Side-chain swaps in a minibinder against ribosomal protein uS8

An arginine projected from a strand of the target, offering a charged tip for salt bridges and a long stem for nonpolar contact. That target was bacterial small ribosomal subunit protein uS8, and the binder was a helical miniprotein of 63 residues. All structures and binding effects described here came from computation rather than experiment.

Target sequence: MHYDLLAKIKNAQSARKESLVTRFSKSDFEVAKILAEAGYVKDVQKRVSGHKSFIEIKLSYRGKQPGLLGFRIISKPSRRLYEGYRNLRPVKQGYGLAVLSTPKGILSNKEARKAKVGGEYLAEVW

Starting binder sequence: SVDDAFDTILDMVEKVQDEGPSPEELKVIKERAEELLAQYGGDEAIKSLVSILLSLIDQAESQ

Predicted complex (target, then binder):
Amino acid sequence: MHYDLLAKIKNAQSARKESLVTRFSKSDFEVAKILAEAGYVKDVQKRVSGHKSFIEIKLSYRGKQPGLLGFRIISKPSRRLYEGYRNLRPVKQGYGLAVLSTPKGILSNKEARKAKVGGEYLAEVW
Amino acid sequence: SVDDAFDTILDMVEKVQDEGPSPEELKVIKERAEELLAQYGGDEAIKSLVSILLSLIDQAESQ
């Protein structure tokens, strides 16, 4: 689940790890790609062995600070939250981003606005 | 099998990443990882996973 992923990234950065490995899921991979494109992690790769795969995430740091400073889970299994693209607002005054699950895939708030789609508001990161 | 080795190594990676094993546990994990690398290292994902695992162990040991 995406909140396990974000927590794992935060924990690995607190321990100053170079990389993080986790079991493959399509949604986790898409979330991780958004984080890499925005610079919260250095790189994300799917590695395949026969019928098995995993995600390798290379972590980023800005001096002593982790690349991912914080996150907030918005939509939860107990209470799903949806947002229209017109209602998407800047996260942390534009210094962060939101992650949505949309009919066009997992998108950032910026991508969702460009594609004019709303969806399940998964998380905010900064 | 390759699949069983994959699962075993991934479990060990997650243990070192998430649980902070003792020095004794790290030694056992390292020995097992080297055995699996010797047996299954022709597989690129196995090779990559073992490389990551050994790096994590080195980092944990150098504190």

The arginine, R23, shared a surface made largely of strands with the target's nonpolar V21 and F54, basic R47 and K52, and acidic E56. The binder met this surface mainly with helices 1 and 3. A script chose the swaps, making each mutant from the best design so far, called the template.

1. The swap S48R replaced a serine on binder helix 3 that only grazed the target's R47, F54 and E56. It was predicted to boost binding, and the mutant became the template. The arginine formed a salt bridge with target E56 and lay against R47, while binder D7 gained a salt bridge to target R23. These pairings probably outweighed the cost of putting a positive charge near the target's R47 and K58.

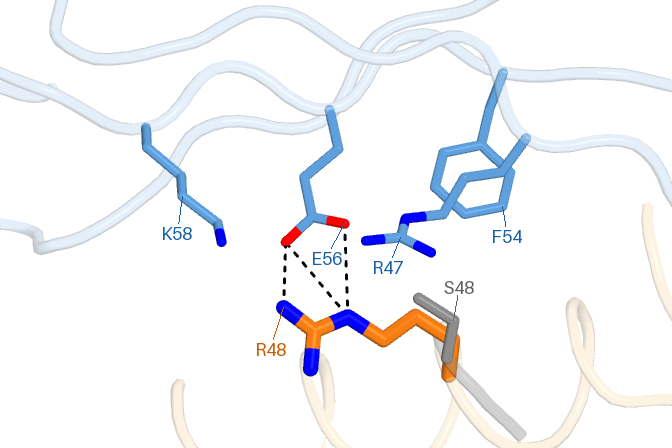
The S48R swap is shown with the old side chain in gray, the new one in orange, and target residues R47, F54, E56 and K58 in blue. These views use one predicted model apiece and draw its polar contacts as dashes; the text goes by what most predictions agree on, which may be fewer bonds.

2. This mutant combined F6E and L10R on helix 1 with L49M on helix 3. Binder F6 had nestled among target S49, K52, S53 and F54, while L10 had touched target R23 and L49 target F54. Computed binding went down sharply, and the template was kept. The mutant could not be placed reliably on the target. Putting charges at nonpolar interface positions was a plausible cause, although no single swap could be blamed.

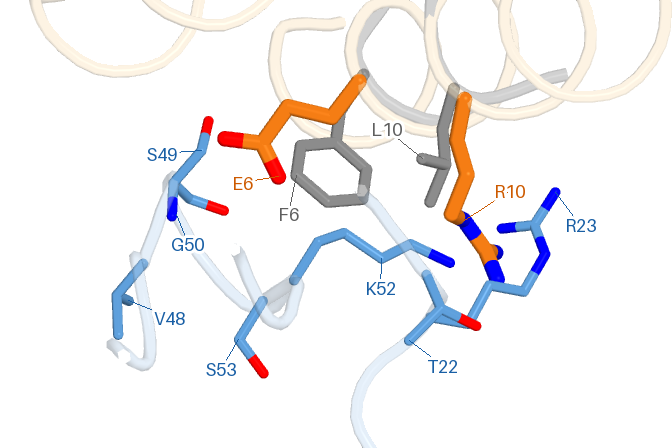
F6E and L10R are overlaid on the earlier design's pose, near target residues including R23, S49, K52 and S53.

3. On helix 3, S55R changed a serine that had no lasting contact with the target. The swap was predicted to be neutral and was not adopted. The arginine found no steady partner either, which suggested that extra reach counted for little with nothing to engage.

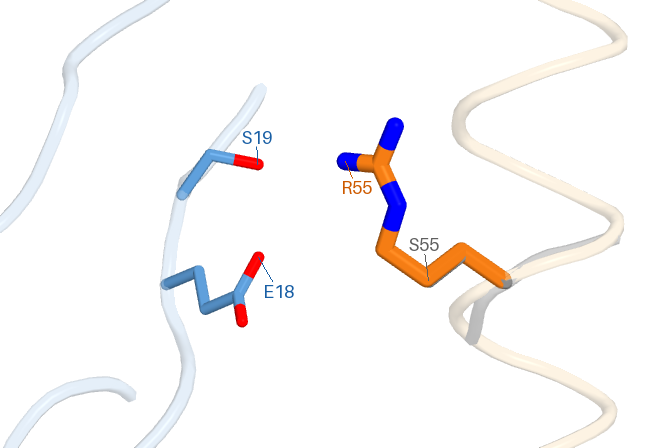
S55R is shown with target residues E18 and S19.

4. L10M exchanged the helix 1 leucine that rested against target R23. Computed binding went up, and M10 entered the template. The methionine lay along target V21, T22 and R23, although binder E14 lost its salt bridge to target K8. An unbranched, flexible side chain probably followed the strand more closely than the forked leucine could.

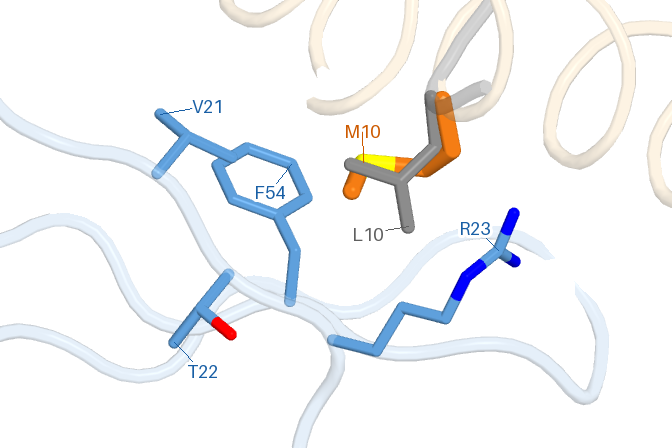
L10M appears beside the target's V21, T22, R23 and F54.

5. Near the start of helix 1, D3W replaced an aspartate that touched target H51 and K52 and hydrogen-bonded to both the backbone and side chain of H51. The swap was predicted to diminish binding and was dropped. Tryptophan still touched H51 and K52, but the hydrogen bonds were gone. Elsewhere, binder M10 gained contact with target F54, and binder D43 lost its packing against target S49. Added bulk apparently did not repay the loss of polar bonds to this target loop.

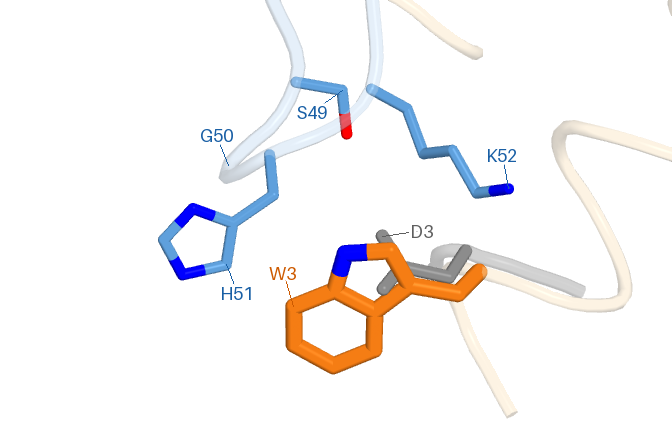
D3W is drawn with target S49, G50, H51 and K52.

6. A45Y, I52H and Q59E were made together on helix 3. Binder A45 had sat against target S49, and I52 against target V21 and E56. Binder Q59 had touched target K17 and hydrogen-bonded to the backbone of A15 and R16. The combination was predicted to be strongly deleterious and was discarded. No dependable bound arrangement emerged. Crowding by tyrosine, a polar histidine facing valine, or loss of the glutamine's hydrogen-bond donor might each have contributed.

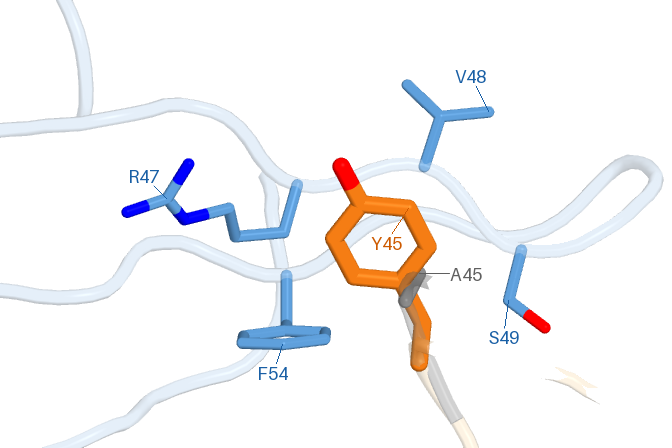
A45Y is shown with target residues R47, V48, S49 and F54.

7. M10W put a tryptophan where the binder's methionine had lain along target V21, T22 and R23. Computed binding went down steeply, so M10 stayed. The tryptophan kept those neighbors and reached target F54, while binder R48 and L49 gained packing on target E56 and V21, respectively. However, binder D7 lost its salt bridge to target R23, D3 its packing on target H51, and F6 its contact with target S53. The large, rigid ring may have nudged helix 1 out of position, so that new contacts came at the expense of more useful ones.

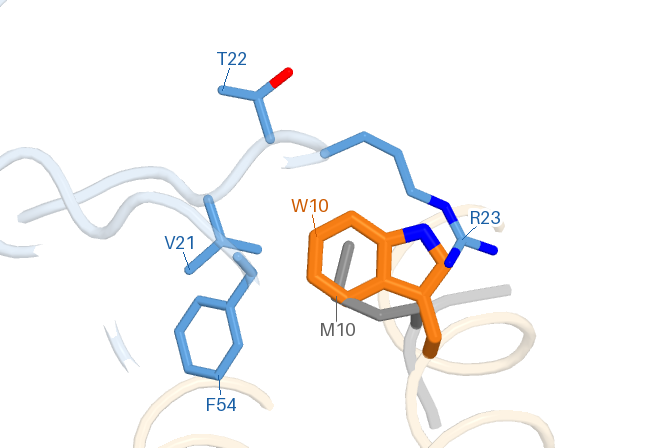
M10W appears with target V21, T22, R23 and F54.

8. F6D and D7T on helix 1 came with D43H in a binder loop. F6 had contacted target S49, K52, S53 and F54, D7 had formed salt bridges with target R23 and K52, and D43 had touched and hydrogen-bonded to target S49. Together the swaps were predicted to diminish binding greatly, and none was kept. The mutant's position on the target was too uncertain for contacts to be read. Losing an aromatic ring along with acidic partners for a basic surface was a likely explanation, but their shares could not be separated.

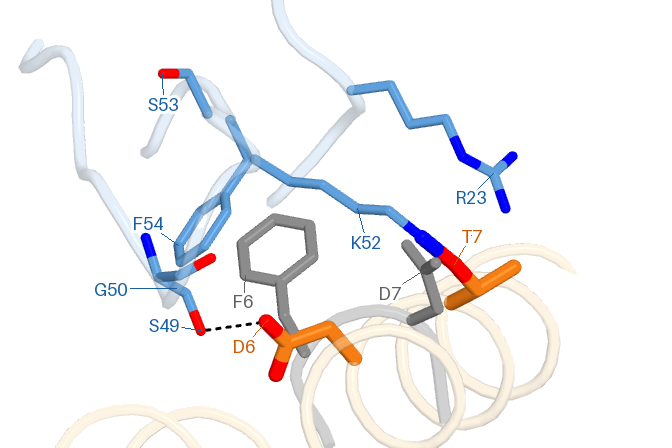
F6D and D7T are shown among target residues including R23, S49, K52 and F54.

9. V2L lengthened a helix 1 valine that leaned on target S49. The swap was predicted to be beneficial and was carried forward. Leucine only brushed target S49 and G50, so the contacts did not explain the gain. One possibility was that leucine, which generally favors helices more than valine does, steadied the start of this one.

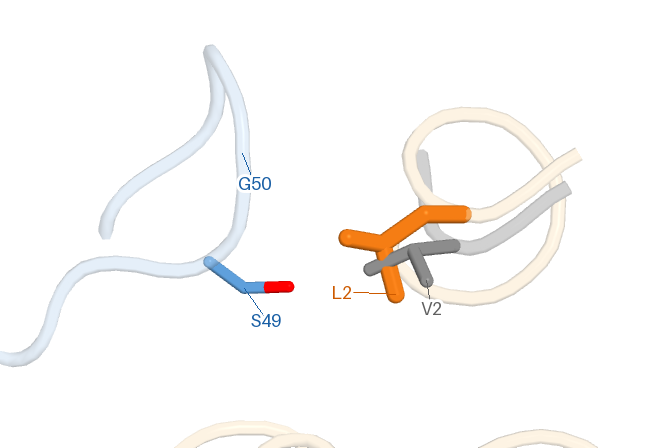
V2L is drawn next to the target's S49 and G50.

10. K47A trimmed a helix 3 lysine that made no persistent contact with the target. Computed binding stayed about level, and the template kept its lysine. Alanine likewise had no steady partner, consistent with a position that contributed little to the interface.

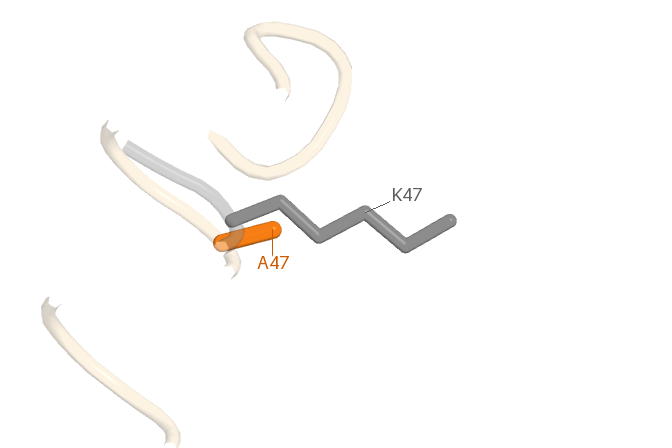
K47A is shown with no target residue near enough to be drawn.

11. L49D placed an aspartate on helix 3 where leucine had pressed against target F54. This swap was predicted to be highly deleterious, and L49 was retained. No trustworthy model of the complex resulted. Because the swap came alone, the loss could be assigned to this position. Burying a carboxylate against a phenyl ring would strip it of water without supplying a partner, which probably explained the size of the effect.

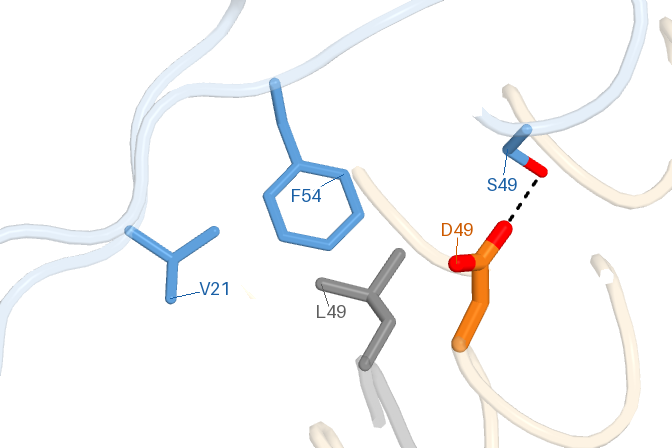
L49D appears with target residues V21, S49 and F54.

12. F6R, D11W and Q17W all fell on helix 1. In the template, F6 touched target K52, S53 and F54, and D11 formed a salt bridge with target R23. Binder Q17 lay against target L20 and hydrogen-bonded to the backbone of V21. Computed binding went far down, and the mutant was set aside. It had no well-defined placement on the target. Every mutant that put a charge at position 6 had fared similarly, hinting that the phenylalanine mattered, but each had carried other swaps too.

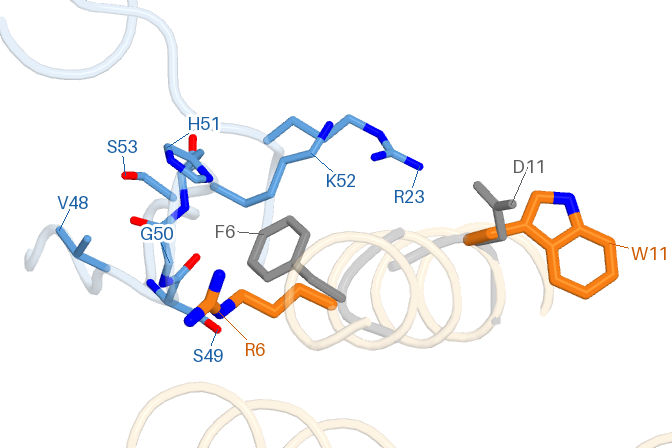
F6R and D11W are superimposed on the earlier design's pose, with target residues including R23, S49, H51 and K52.

13. I46F introduced an aromatic ring on helix 3 in place of an isoleucine that skimmed target S49. The predicted effect was neutral, leaving the template unchanged. Phenylalanine made the same glancing contact, and binder Q17 lost its packing against target L20. The ring seemed to find no additional surface to cover.

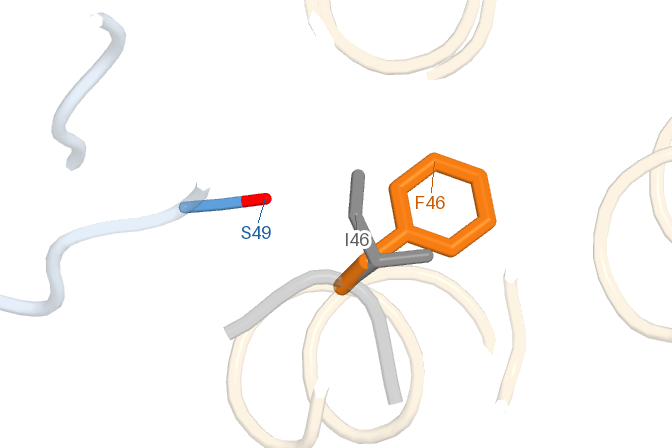
I46F is shown beside target S49.

14. K27R on helix 2 was combined with S51E and L56K on helix 3. Neither K27 nor S51 had engaged the target steadily, and L56 had only just reached target K17. The set was predicted to boost binding, and all three swaps joined the template. Binder K56 hydrogen-bonded to the backbone of target S19, whereas R27 and E51 made no regular contact. The new bond may have helped, but so might changes within the binder, and no swap was tested alone.

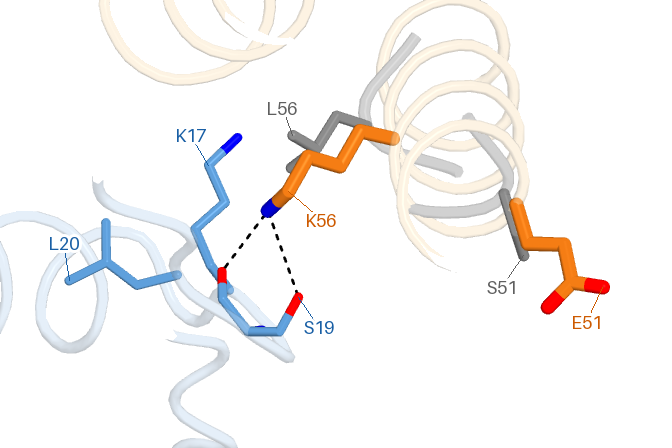
L56K and S51E are drawn with the target's K17, S19 and L20.

15. A45Q enlarged the helix 3 alanine, which by then was tucked against target R47, V48 and S49. Computed binding went down, and alanine stayed. Glutamine touched the same residues, while binder D43 lost its packing on target S49. The helix probably passed too close to the strand to accommodate a longer side chain comfortably, a reading also compatible with the earlier mutant containing A45Y.

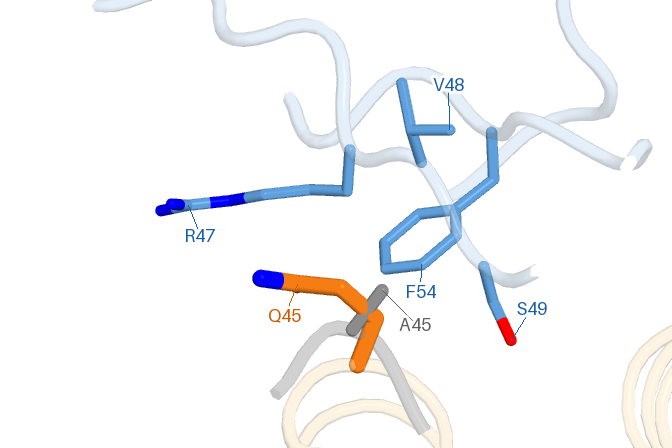
A45Q appears alongside target R47, V48, S49 and F54.

16. D11N, E34R and K56F altered helices 1, 2 and 3, respectively. D11 had formed a salt bridge with target R23, E34 had lacked a steady target contact, and K56 had bonded to the backbone of target S19. Computed binding hardly moved, and the swaps were not adopted. Binder N11 hydrogen-bonded to R23, F56 rested on S19, and R34 remained unengaged, while binder Q59 gained a hydrogen bond to the backbone of target A15. Gains and losses may have cancelled, or each may have been small.

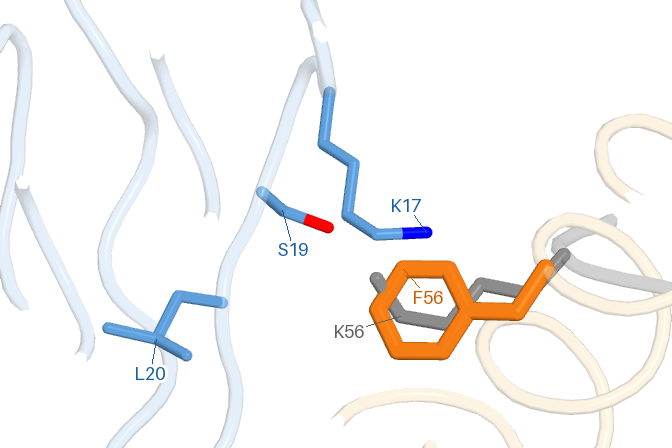
K56F is shown with target residues K17, S19 and L20.

The best design was mutant 14, which carried V2L, L10M, K27R, S48R, S51E and L56K. Its predicted binding was far better than that of the starting design, and its interface was modelled with confidence.

Final binder sequence: SLDDAFDTIMDMVEKVQDEGPSPEELRVIKERAEELLAQYGGDEAIKRLVEILLSKIDQAESQ

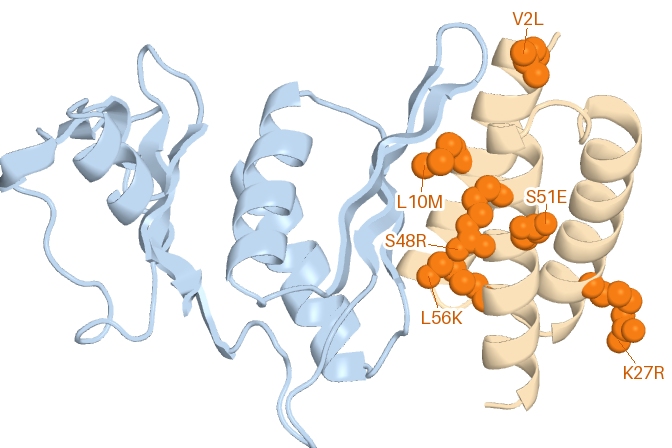
The whole final complex is shown with the target in pale blue, the binder in pale orange, and side chains that differ from the start as orange spheres.

Overall, the predictions favored a nonpolar center, with binder F6 and L49 against target F54, and binder M10, V13 and I52 against target V21. Single swaps supported leucine over aspartate at position 49 and flexible methionine over leucine or tryptophan at position 10. The case for F6 and I52 rested on contacts and combined swaps, and that for V13 on contacts alone.

Around this center, the favored design matched the target's polar groups. Binder D7, D11 and E14 paired with target R23, D7 also with target K52, and binder R48 with target E56. Hydrogen bonds ran from binder D3, Q17, D43 and K56 to target H51, V21, S49 and S19, respectively. The predictions also preferred leucine at binder position 2 and a small residue at 45. They argued against charges in the nonpolar center, bulky side chains at positions 10 and 45, and trading the hydrogen bonds of D3 for a large ring.